The starting design was an 81-residue minibinder modelled against an HD domain-containing protein.

Target sequence: MAGYLARTRQDPRAETAFHLAAEWSPGQTTDGVDALSHAVNVANTLGRYTPDAPPQVVAACLLHAVPQWPMADEAVHELVEARCGVEARLLLEALRAERAVLTDPSGRGVEGHLRLLRTMPWLTHATLTFKIVTFRYLTGRTVPRRDDEPAGGPFSSPDSQVPYLRQLHALAVAVVPQMMGDAYARLLDQCLPVTAAAPSR

Starting binder sequence: SARRRRQARELVRLWQRFLRYPHDAENLDGQDEAIEAIVQLAFAIAHINGNDPDEEEHDQIDRNLDELERLVDDAIAAAEA

Backbone model:
């Protein structure tokens, strides 16, 4: 659907989030892609599969896509609440919570996060969108990933994350459009041999 | 309005308290109920008419915030057991 991001930005919540993402992105990359270009890719991918996603979801996605924010996380959350609304703030915090859950070696919190994914509207759609975009970068070999890039993506420890990524798909089948779930599963399968080059390999 | 802003901040306090605690499988019904209440409250607060707020709508949000606090406390207590 041409113009999804442009149409959504007519709402001030999404427009504000776009300008913040544009202001904060210079000098940053995600998987070798310019951070603002990555944020736009995420928003357009969301629109491709879920054109009904409301502006507060786009706002959360745009800001989550920025790898590092220029101020403390709570200050960002307060700014988002004030300018993009409480719904955008809650979704943004939920998207960011995935990182803490996946970097905890104990695996505690994974089941709680899957529960949140099942229950919070649009969280699974947004989460899959980020994974799909990352999978496309990896399968397309657009830009080599540096070995020293910070953990926080789905492939930082692919063997340790594979069960979660499969559970995410199983959950998503009931929540997202079939074409989105199918795209996620296909791309995941294509990525695993590339990302399965674990430290022992 | 001032009342809506205070209700949003209370919702955020309870949401962040819920998020900070690692929940596991032991009280799944309580977790679902808390998350659903959080989502419904966020929608309600976001859609209150700021120019002519309905006092009953605000009162209902306050009652639902009280119930949410109980749900969050119960979910955390269950996870700690």
């Amino acid at each position: 659907m041409a113009g999804y991001l442009a149409r959504t930005r007519q709402d001030p919540r999404a427009e504000t989030a776009f300008h913040l993402a544009a202001e904060w992105s210079p000098g940053q990359t995600t998987d070798g892609v310019d951070a603002l270009s990555h944020a736009v890719n995420v928003a357009n991918t969301l629109g491709r599969y879920t054109p009904d996603a409301p502006p507060q979801v786009v706002a959360a996605c745009l800001l989550h896509a920025v790898p590092q924010w220029p101020m403390a996380d709570e200050a960002v959350h307060e700014l988002v609440e004030a300018r993009c609304g409480v719904e955008a703030r809650l979704l943004l915090e939920a998207l960011r919570a995935e990182r803490a859950v996946l970097t905890d070696p104990s695996g505690r919190g994974v089941e709680g996060h899957l529960r949140l994914l099942r229950t919070m509207p649009w969280l699974t759609h947004a989460t899959l969108t980020f994974k799909i975009v990352t999978f496309r970068y990896l399968t397309g070999r657009t830009v080599p990933r540096r070995d020293d890039e910070p953990a926080g993506g789905p492939f930082s420890s692919p063997d340790s994350q594979v069960p979660y990524l499969r559970q995410l798909h199983a959950l998503a089948v009931a929540v997202v459009p079939q074409m989105m779930g199918d795209a996620y599963a296909r791309l995941l399968d294509q990525c695993l041999p590339v990302t399965a080059a674990a430290p022992s390999r | 309005s001032a009342r809506r802003r205070r209700q949003a901040r209370e919702l955020v306090r309870l949401w962040q308290r819920f998020l900070r605690y690692p929940h596991d499988a032991e009280n799944l019904d309580g977790q679902d109920e808390a998350i659903e209440a959080i989502v419904q409250l966020a929608f309600a607060i976001a859609h209150i008419n700021g120019n002519d707020p309905d006092e009953e709508e605000h009162d209902q949000i306050d009652r639902n915030l009280d119930e949410l606090e109980r749900l969050v406390d119960d979910a955390i207590a269950a996870a700690e057991a």

Two binder helices and their connecting loop lay against a mostly helical surface. On the first helix, Trp15 packed among the target's Leu90, Ala94, Leu116 and Met120 and hydrogen-bonded to its Glu93. The binder's loop rested on the target's Arg115, which formed a salt bridge with Asp32 of the second helix. Further along that helix, Ile35, Val39 and Ala46 covered a strip of the target including Thr119, Pro121 and Glu87.

Every effect described here rests on a computed assessment of a predicted structure, and nothing was measured. Each trial mutated the current lead, the best binder up to that point.

## Trial 1: Leu28 to Gln

Leu28, in the binder's loop, packed against the target's Arg115. With Gln in its place, the binder was predicted to bind far more weakly than the starting design, and no reliable pose emerged. The hydrocarbon stem of arginine offers a nonpolar surface, which leucine probably covered better than a polar amide could.

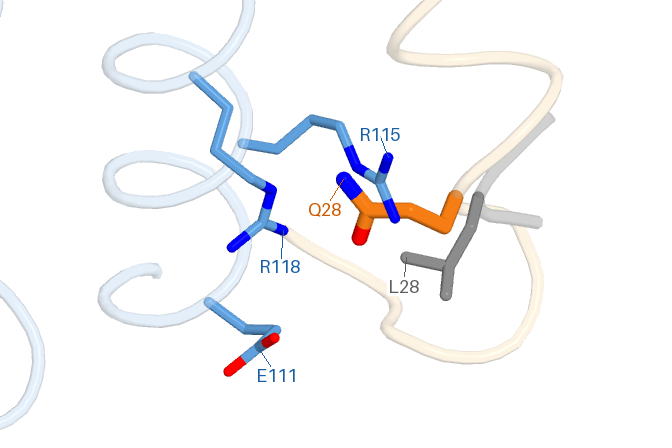
Leu28 to Gln near the target's Glu111, Arg115 and Arg118, with designs superimposed and, as in all close-ups, the old side chain gray, the new one orange and target residues blue. These views use one predicted model apiece and draw its polar contacts as dashes; the description keeps to bonds found in a majority of the models.

## Trial 2: Ala8 to Ser

Ala8, on the first helix, only grazed the target's Glu81. The predicted binding outlook for Ser was strongly negative, even though its hydroxyl hydrogen-bonded to Glu81. An exposed hydrogen bond may gain little over bonds to water, and serine favors helices less than alanine does.

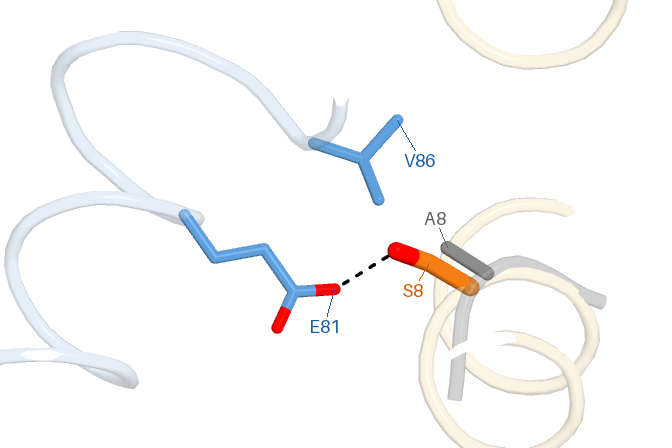
Ala8 to Ser beside the target's Glu81 and Val86.

## Trial 3: Gln31 to Tyr

Gln31, in the loop, lay against the target's Arg115. When it became Tyr, predicted affinity climbed, and this variant became the current lead. Tyr31 packed on both Arg115 and Gly112 and hydrogen-bonded to the Gly112 backbone. Glycine leaves the target's main chain accessible, which probably suited a flat ring tipped with a hydroxyl.

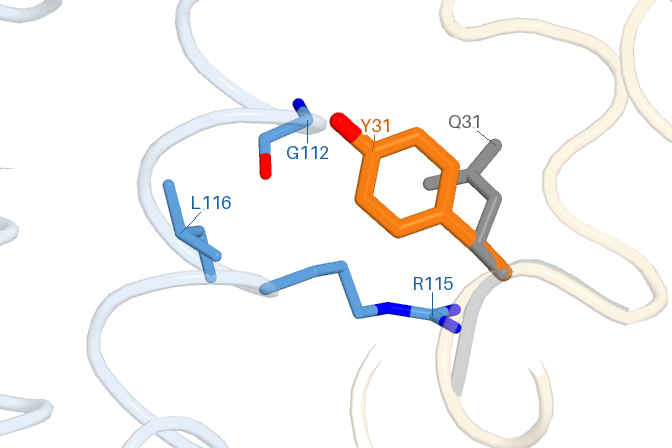
Gln31 to Tyr beside the target's Gly112, Arg115 and Leu116.

## Trial 4: Asp32 to Trp and Ile35 to His

On the second helix, Asp32 formed a salt bridge with the target's Arg115, while Ile35 packed on its Leu116 and Thr119. The double mutant was expected to bind far more weakly than the current lead and could not be placed with confidence. It gave up both a charge pair and an aliphatic contact, and either loss could have been responsible.

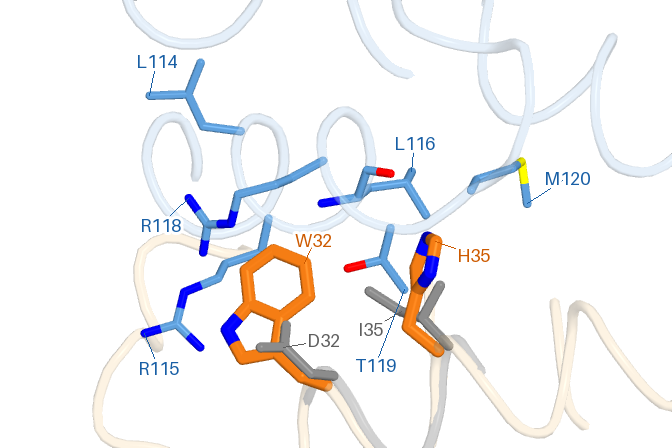
Asp32 to Trp and Ile35 to His, with designs superimposed, near the target's Arg115, Leu116, Thr119 and Met120.

## Trial 5: Glu36 to Asp and Phe43 to Trp

These second-helix residues made only glancing contact, Glu36 with the target's Thr119 and Phe43 with its Glu87. The computed outlook for the pair of mutations was sharply unfavorable. Asp36 and Trp43 brushed the same partners as before, so the contacts neither explained the drop nor singled out one mutation.

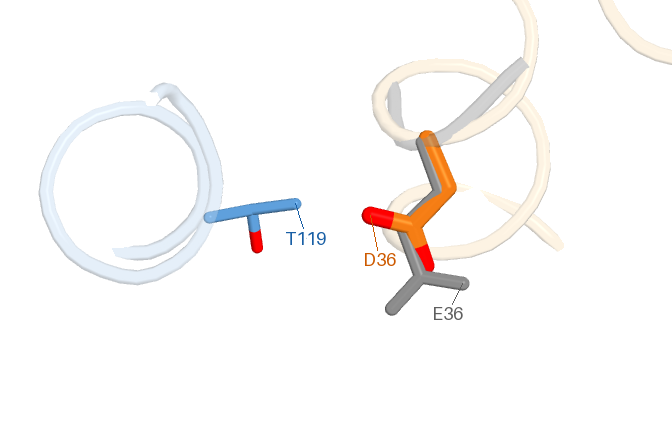
Glu36 to Asp beside the target's Thr119.

## Trial 6: Leu11 to Asp

Leu11, on the first helix, lightly touched the target's Val86 and Leu90. With Asp there, predicted affinity fell steeply, and the model found no dependable pose. Even a lightly engaged leucine may help shelter a hydrophobic patch, whereas a carboxylate is costly to withdraw from water.

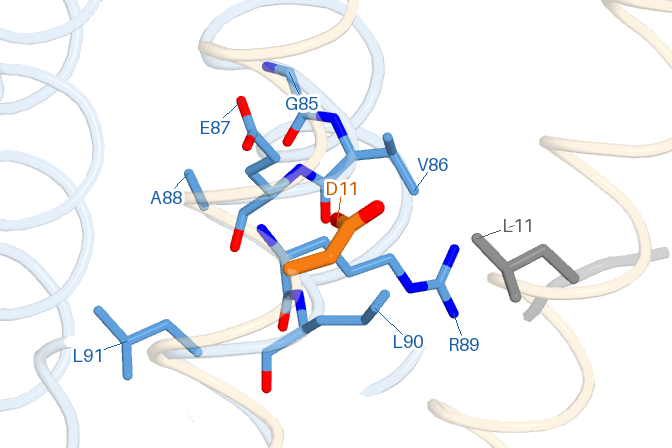
Leu11 to Asp, with designs superimposed, near the target's Val86, Glu87 and Leu90.

## Trial 7: Gln16 to Arg and Ala42 to His

Gln16, on the first helix, hydrogen-bonded to the target's Glu74 and Glu93. Ala42, on the second, skimmed its Val86, Glu87 and Leu90. The variant was predicted to bind much more weakly than the current lead, with no well-defined placement. Arginine might have disturbed the hydrogen bonds despite its complementary charge, or histidine might have crowded the interface.

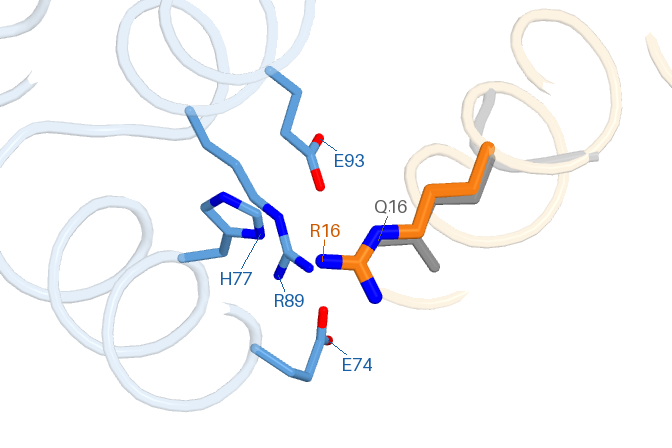
Gln16 to Arg, with designs superimposed, near the target's Glu74, His77, Arg89 and Glu93.

## Trial 8: Glu36 to Ala

Glu36, with its marginal contact to the target's Thr119, was now changed alone. The predicted outlook for Ala was strongly negative. Ala36 still grazed Thr119, but the binder's Ala46 lost its packing on the target's Glu87, suggesting a shift along the helix. Both variants lacking Glu36 had fared badly, although its local contacts did not show why.

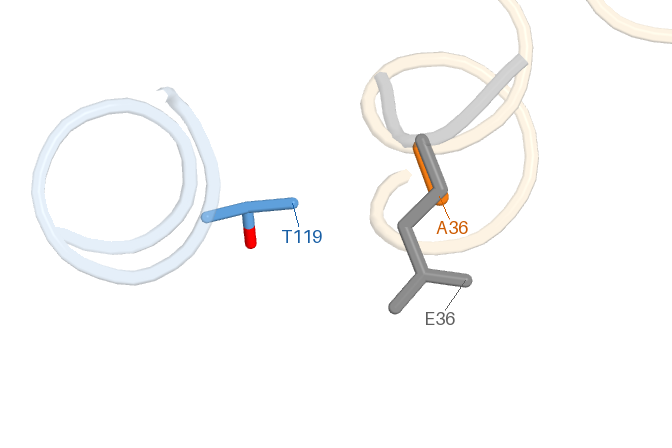
Glu36 to Ala beside the target's Thr119.

## Trial 9: His23 to Tyr

In the current lead, His23 at the end of the first helix formed a backbone-to-backbone hydrogen bond with the target's Gly109. With Tyr, predicted affinity was essentially preserved, and the lead stayed unchanged. Tyr23 only brushed the target's Arg108, Gly109 and Gly112, so the hydrogen bond seemed dispensable.

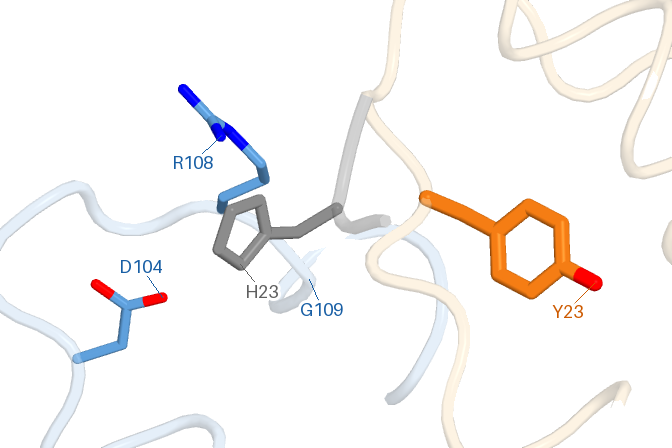
His23 to Tyr near the target's Asp104, Arg108 and Gly109.

## Trial 10: Pro22 to Leu

Pro22, late in the first helix, had no consistent target contact in the current lead. The Leu variant was predicted to bind more strongly and became the new lead. Leu22 packed on the target's Gly112 and Leu116, probably extending the hydrophobic interface. The binder's loop also adjusted: Leu28 gained a backbone hydrogen bond to the target's Arg115, while Tyr31 stopped packing on that residue.

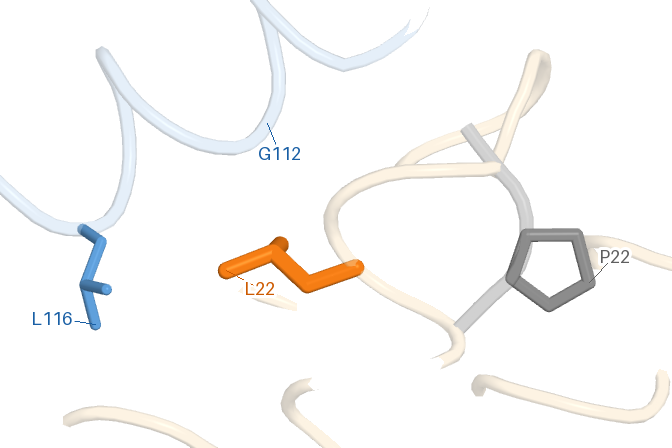
Pro22 to Leu, with designs superimposed, beside the target's Gly112 and Leu116.

## Trial 11: Leu19 to Tyr

Leu19, on the first helix, packed on the target's Glu93 and Ala97. The computed binding outlook for Tyr was negative. Tyr19 kept the Ala97 contact but lost Glu93, suggesting that a long, flat ring fitted this spot less well than a branched aliphatic side chain.

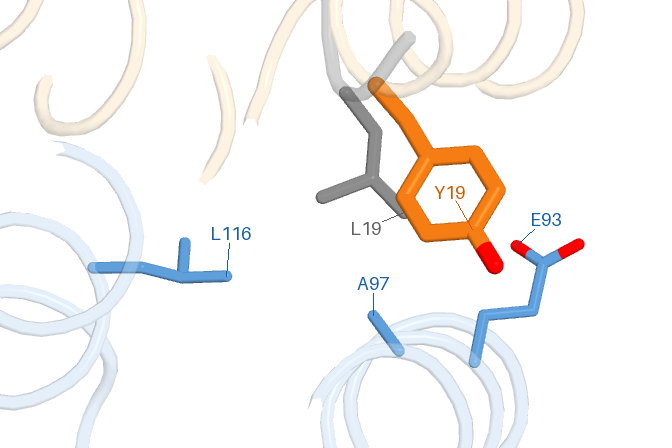
Leu19 to Tyr near the target's Glu93, Ala97 and Leu116.

## Trial 12: Leu11 to Ala and Val39 to Ile

Leu11 grazed the target's Val86 and Leu90, and Val39 on the second helix packed on its Met120 and Pro121. With both mutations, predicted affinity dropped sharply. Ala11 made no lasting contact, and Ile39 traded Pro121 for Thr119. The binder's Trp15 and Ile35 lost packing on the target's Glu93 and Thr119, respectively, and His23 lost its backbone hydrogen bond. Removing bulk from one helix while adding it to the other may have tilted the binder, but the effects could not be separated.

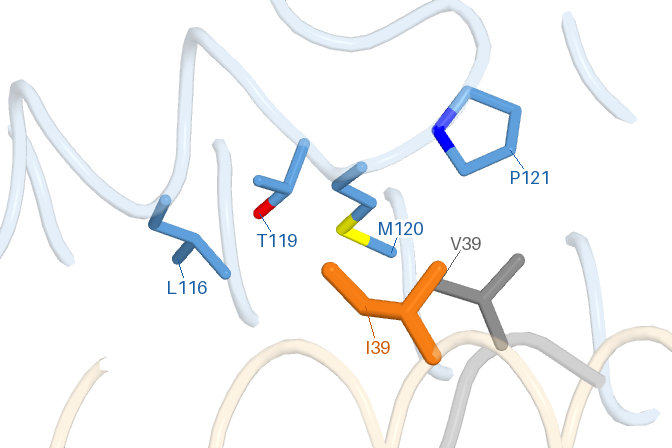
Val39 to Ile near the target's Leu116, Thr119, Met120 and Pro121.

## Trial 13: Ala46 to Lys

Ala46, on the second helix, packed against the target's Glu87. The Lys variant was expected to bind far more weakly than the current lead. Lys46 still packed on Glu87 but formed no salt bridge. The contacts left the loss unexplained, though a long side chain may fit poorly where a methyl group already reaches the target.

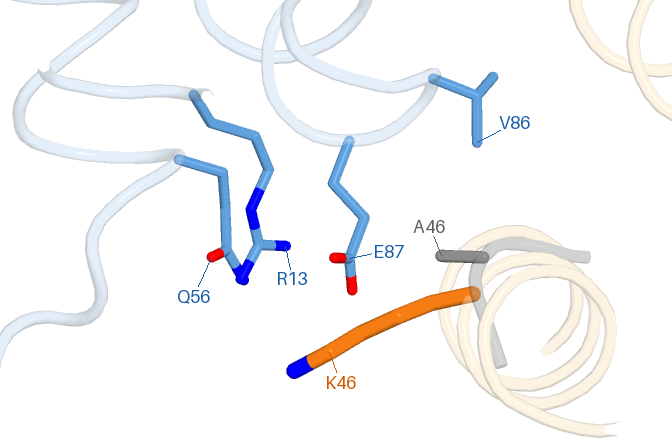
Ala46 to Lys with the target's Arg13, Gln56, Val86 and Glu87.

## Trial 14: Asp24 to Asn

Asp24, at the tip of the first helix, formed a salt bridge with the target's Arg108. The predicted outlook for Asn was neutral, and the lead was retained. Asn24 made only faint contact with Arg108. A charge pair at the rim of an interface competes with water, so this one probably contributed little.

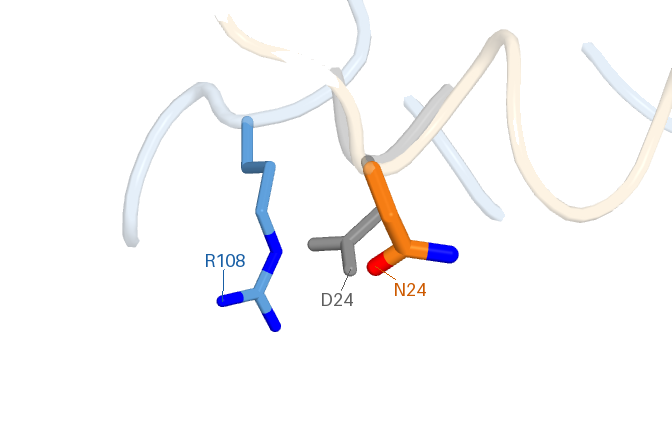
Asp24 to Asn beside the target's Arg108.

## Trial 15: Ala44 to Arg and His47 to Arg

Neither of these second-helix residues touched the target consistently. When both became Arg, predicted affinity rose, and the double mutant became the current lead. Arg44 remained out of contact, and Arg47 just reached the target's Glu87.

The larger changes were on the binder's first helix. Leu11 now packed on the target's Val86 and Leu90. Trp15 switched its hydrogen bond from the target's Glu93 to the Leu90 backbone and lost contact with Ala94, while Gln16 lost its bond to the target's Glu74. Positive charge near Glu87 or a subtle reseating may have helped, but neither arginine could be credited alone.

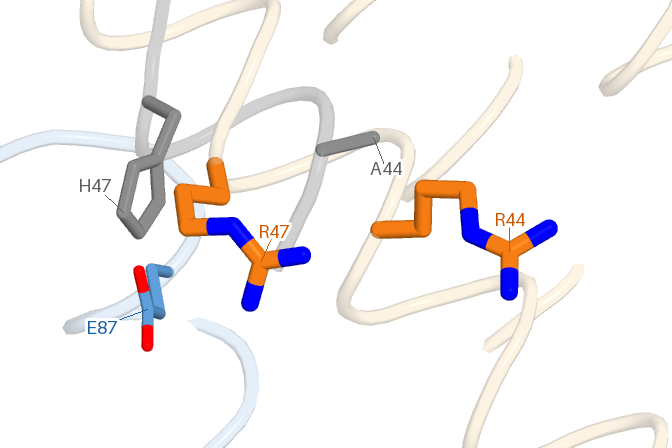
Ala44 to Arg and His47 to Arg, with designs superimposed, shown with the target's Glu87.

## Trial 16: His23 to Leu and Phe43 to Leu

His23 now packed on the target's Arg108 and Gly109, and Phe43 on its Glu87, Leu90, Met120 and Pro121. The variant was predicted to bind about as strongly as the current lead and was not carried forward. Leu23 packed on the target's Val101 and Gly109, while Leu43 kept only Met120 and Pro121. Both positions appeared tolerant, although opposing effects could have cancelled.

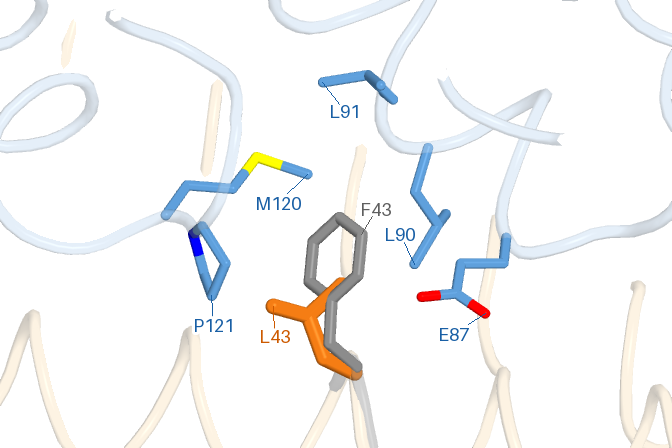
Phe43 to Leu near the target's Glu87, Leu90, Leu91, Met120 and Pro121.

## Trial 17: Ala42 to Val and Phe43 to Trp

Ala42 grazed the target's Leu90, and Phe43 spanned its Glu87, Leu90, Met120 and Pro121. The computed outlook for this pair was neutral, leaving the lead in place. Val42 still grazed Leu90, and Trp43 kept all of phenylalanine's partners except Leu90. On the first helix, gains and losses seemed to balance, with Trp15 again hydrogen-bonding to the target's Glu93 and Leu11 no longer packing on its Val86. The tolerance of Trp43 hinted that Glu36 to Asp caused the drop in trial 5, though the background differed.

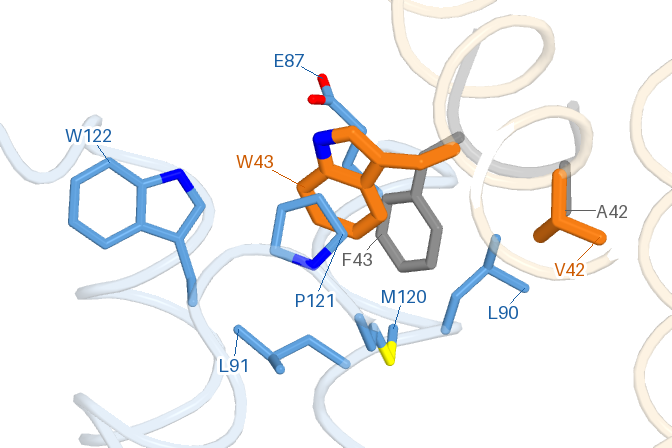
Ala42 to Val and Phe43 to Trp near the target's Glu87, Leu90, Met120 and Pro121.

## The final design

The best design came from trial 15 and carried Gln31 to Tyr, Pro22 to Leu, Ala44 to Arg and His47 to Arg. It was predicted to bind far more strongly than the starting design, with a confidently modelled interface.

Final binder sequence: SARRRRQARELVRLWQRFLRYLHDAENLDGYDEAIEAIVQLAFRIARINGNDPDEEEHDQIDRNLDELERLVDDAIAAAEA

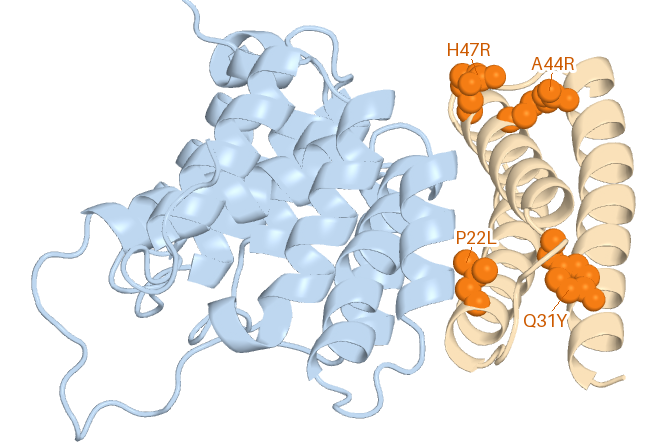
The whole final complex, with the target pale blue, the binder pale orange and side chains differing from the start as orange spheres.

## What the target wants from a binder

The predictions favored hydrophobic coverage of the target's Val86, Leu90, Leu116, Met120 and Pro121. The binder supplied this with leucines at 11, 19 and 22, Trp15, Val39 and Phe43, where Leu or Trp was also tolerated in double mutants. Around the target's Arg115, they favored nonpolar Leu28 and Ile35 alongside acidic Asp29 and Asp32, and the target's Glu93 took a hydrogen bond from Gln16. Tyr31 helped when introduced, although it was not among the final design's main contacts, and Arg44 and Arg47 helped as a pair. Positions 23 and 24 were permissive.

The predictions argued against a polar side chain at 28, a charge at 11, Ser at 8, Tyr at 19, Lys at 46 and shortening Glu36. A light contact did not make a residue safe to replace, and a new hydrogen bond did not guarantee better predicted binding.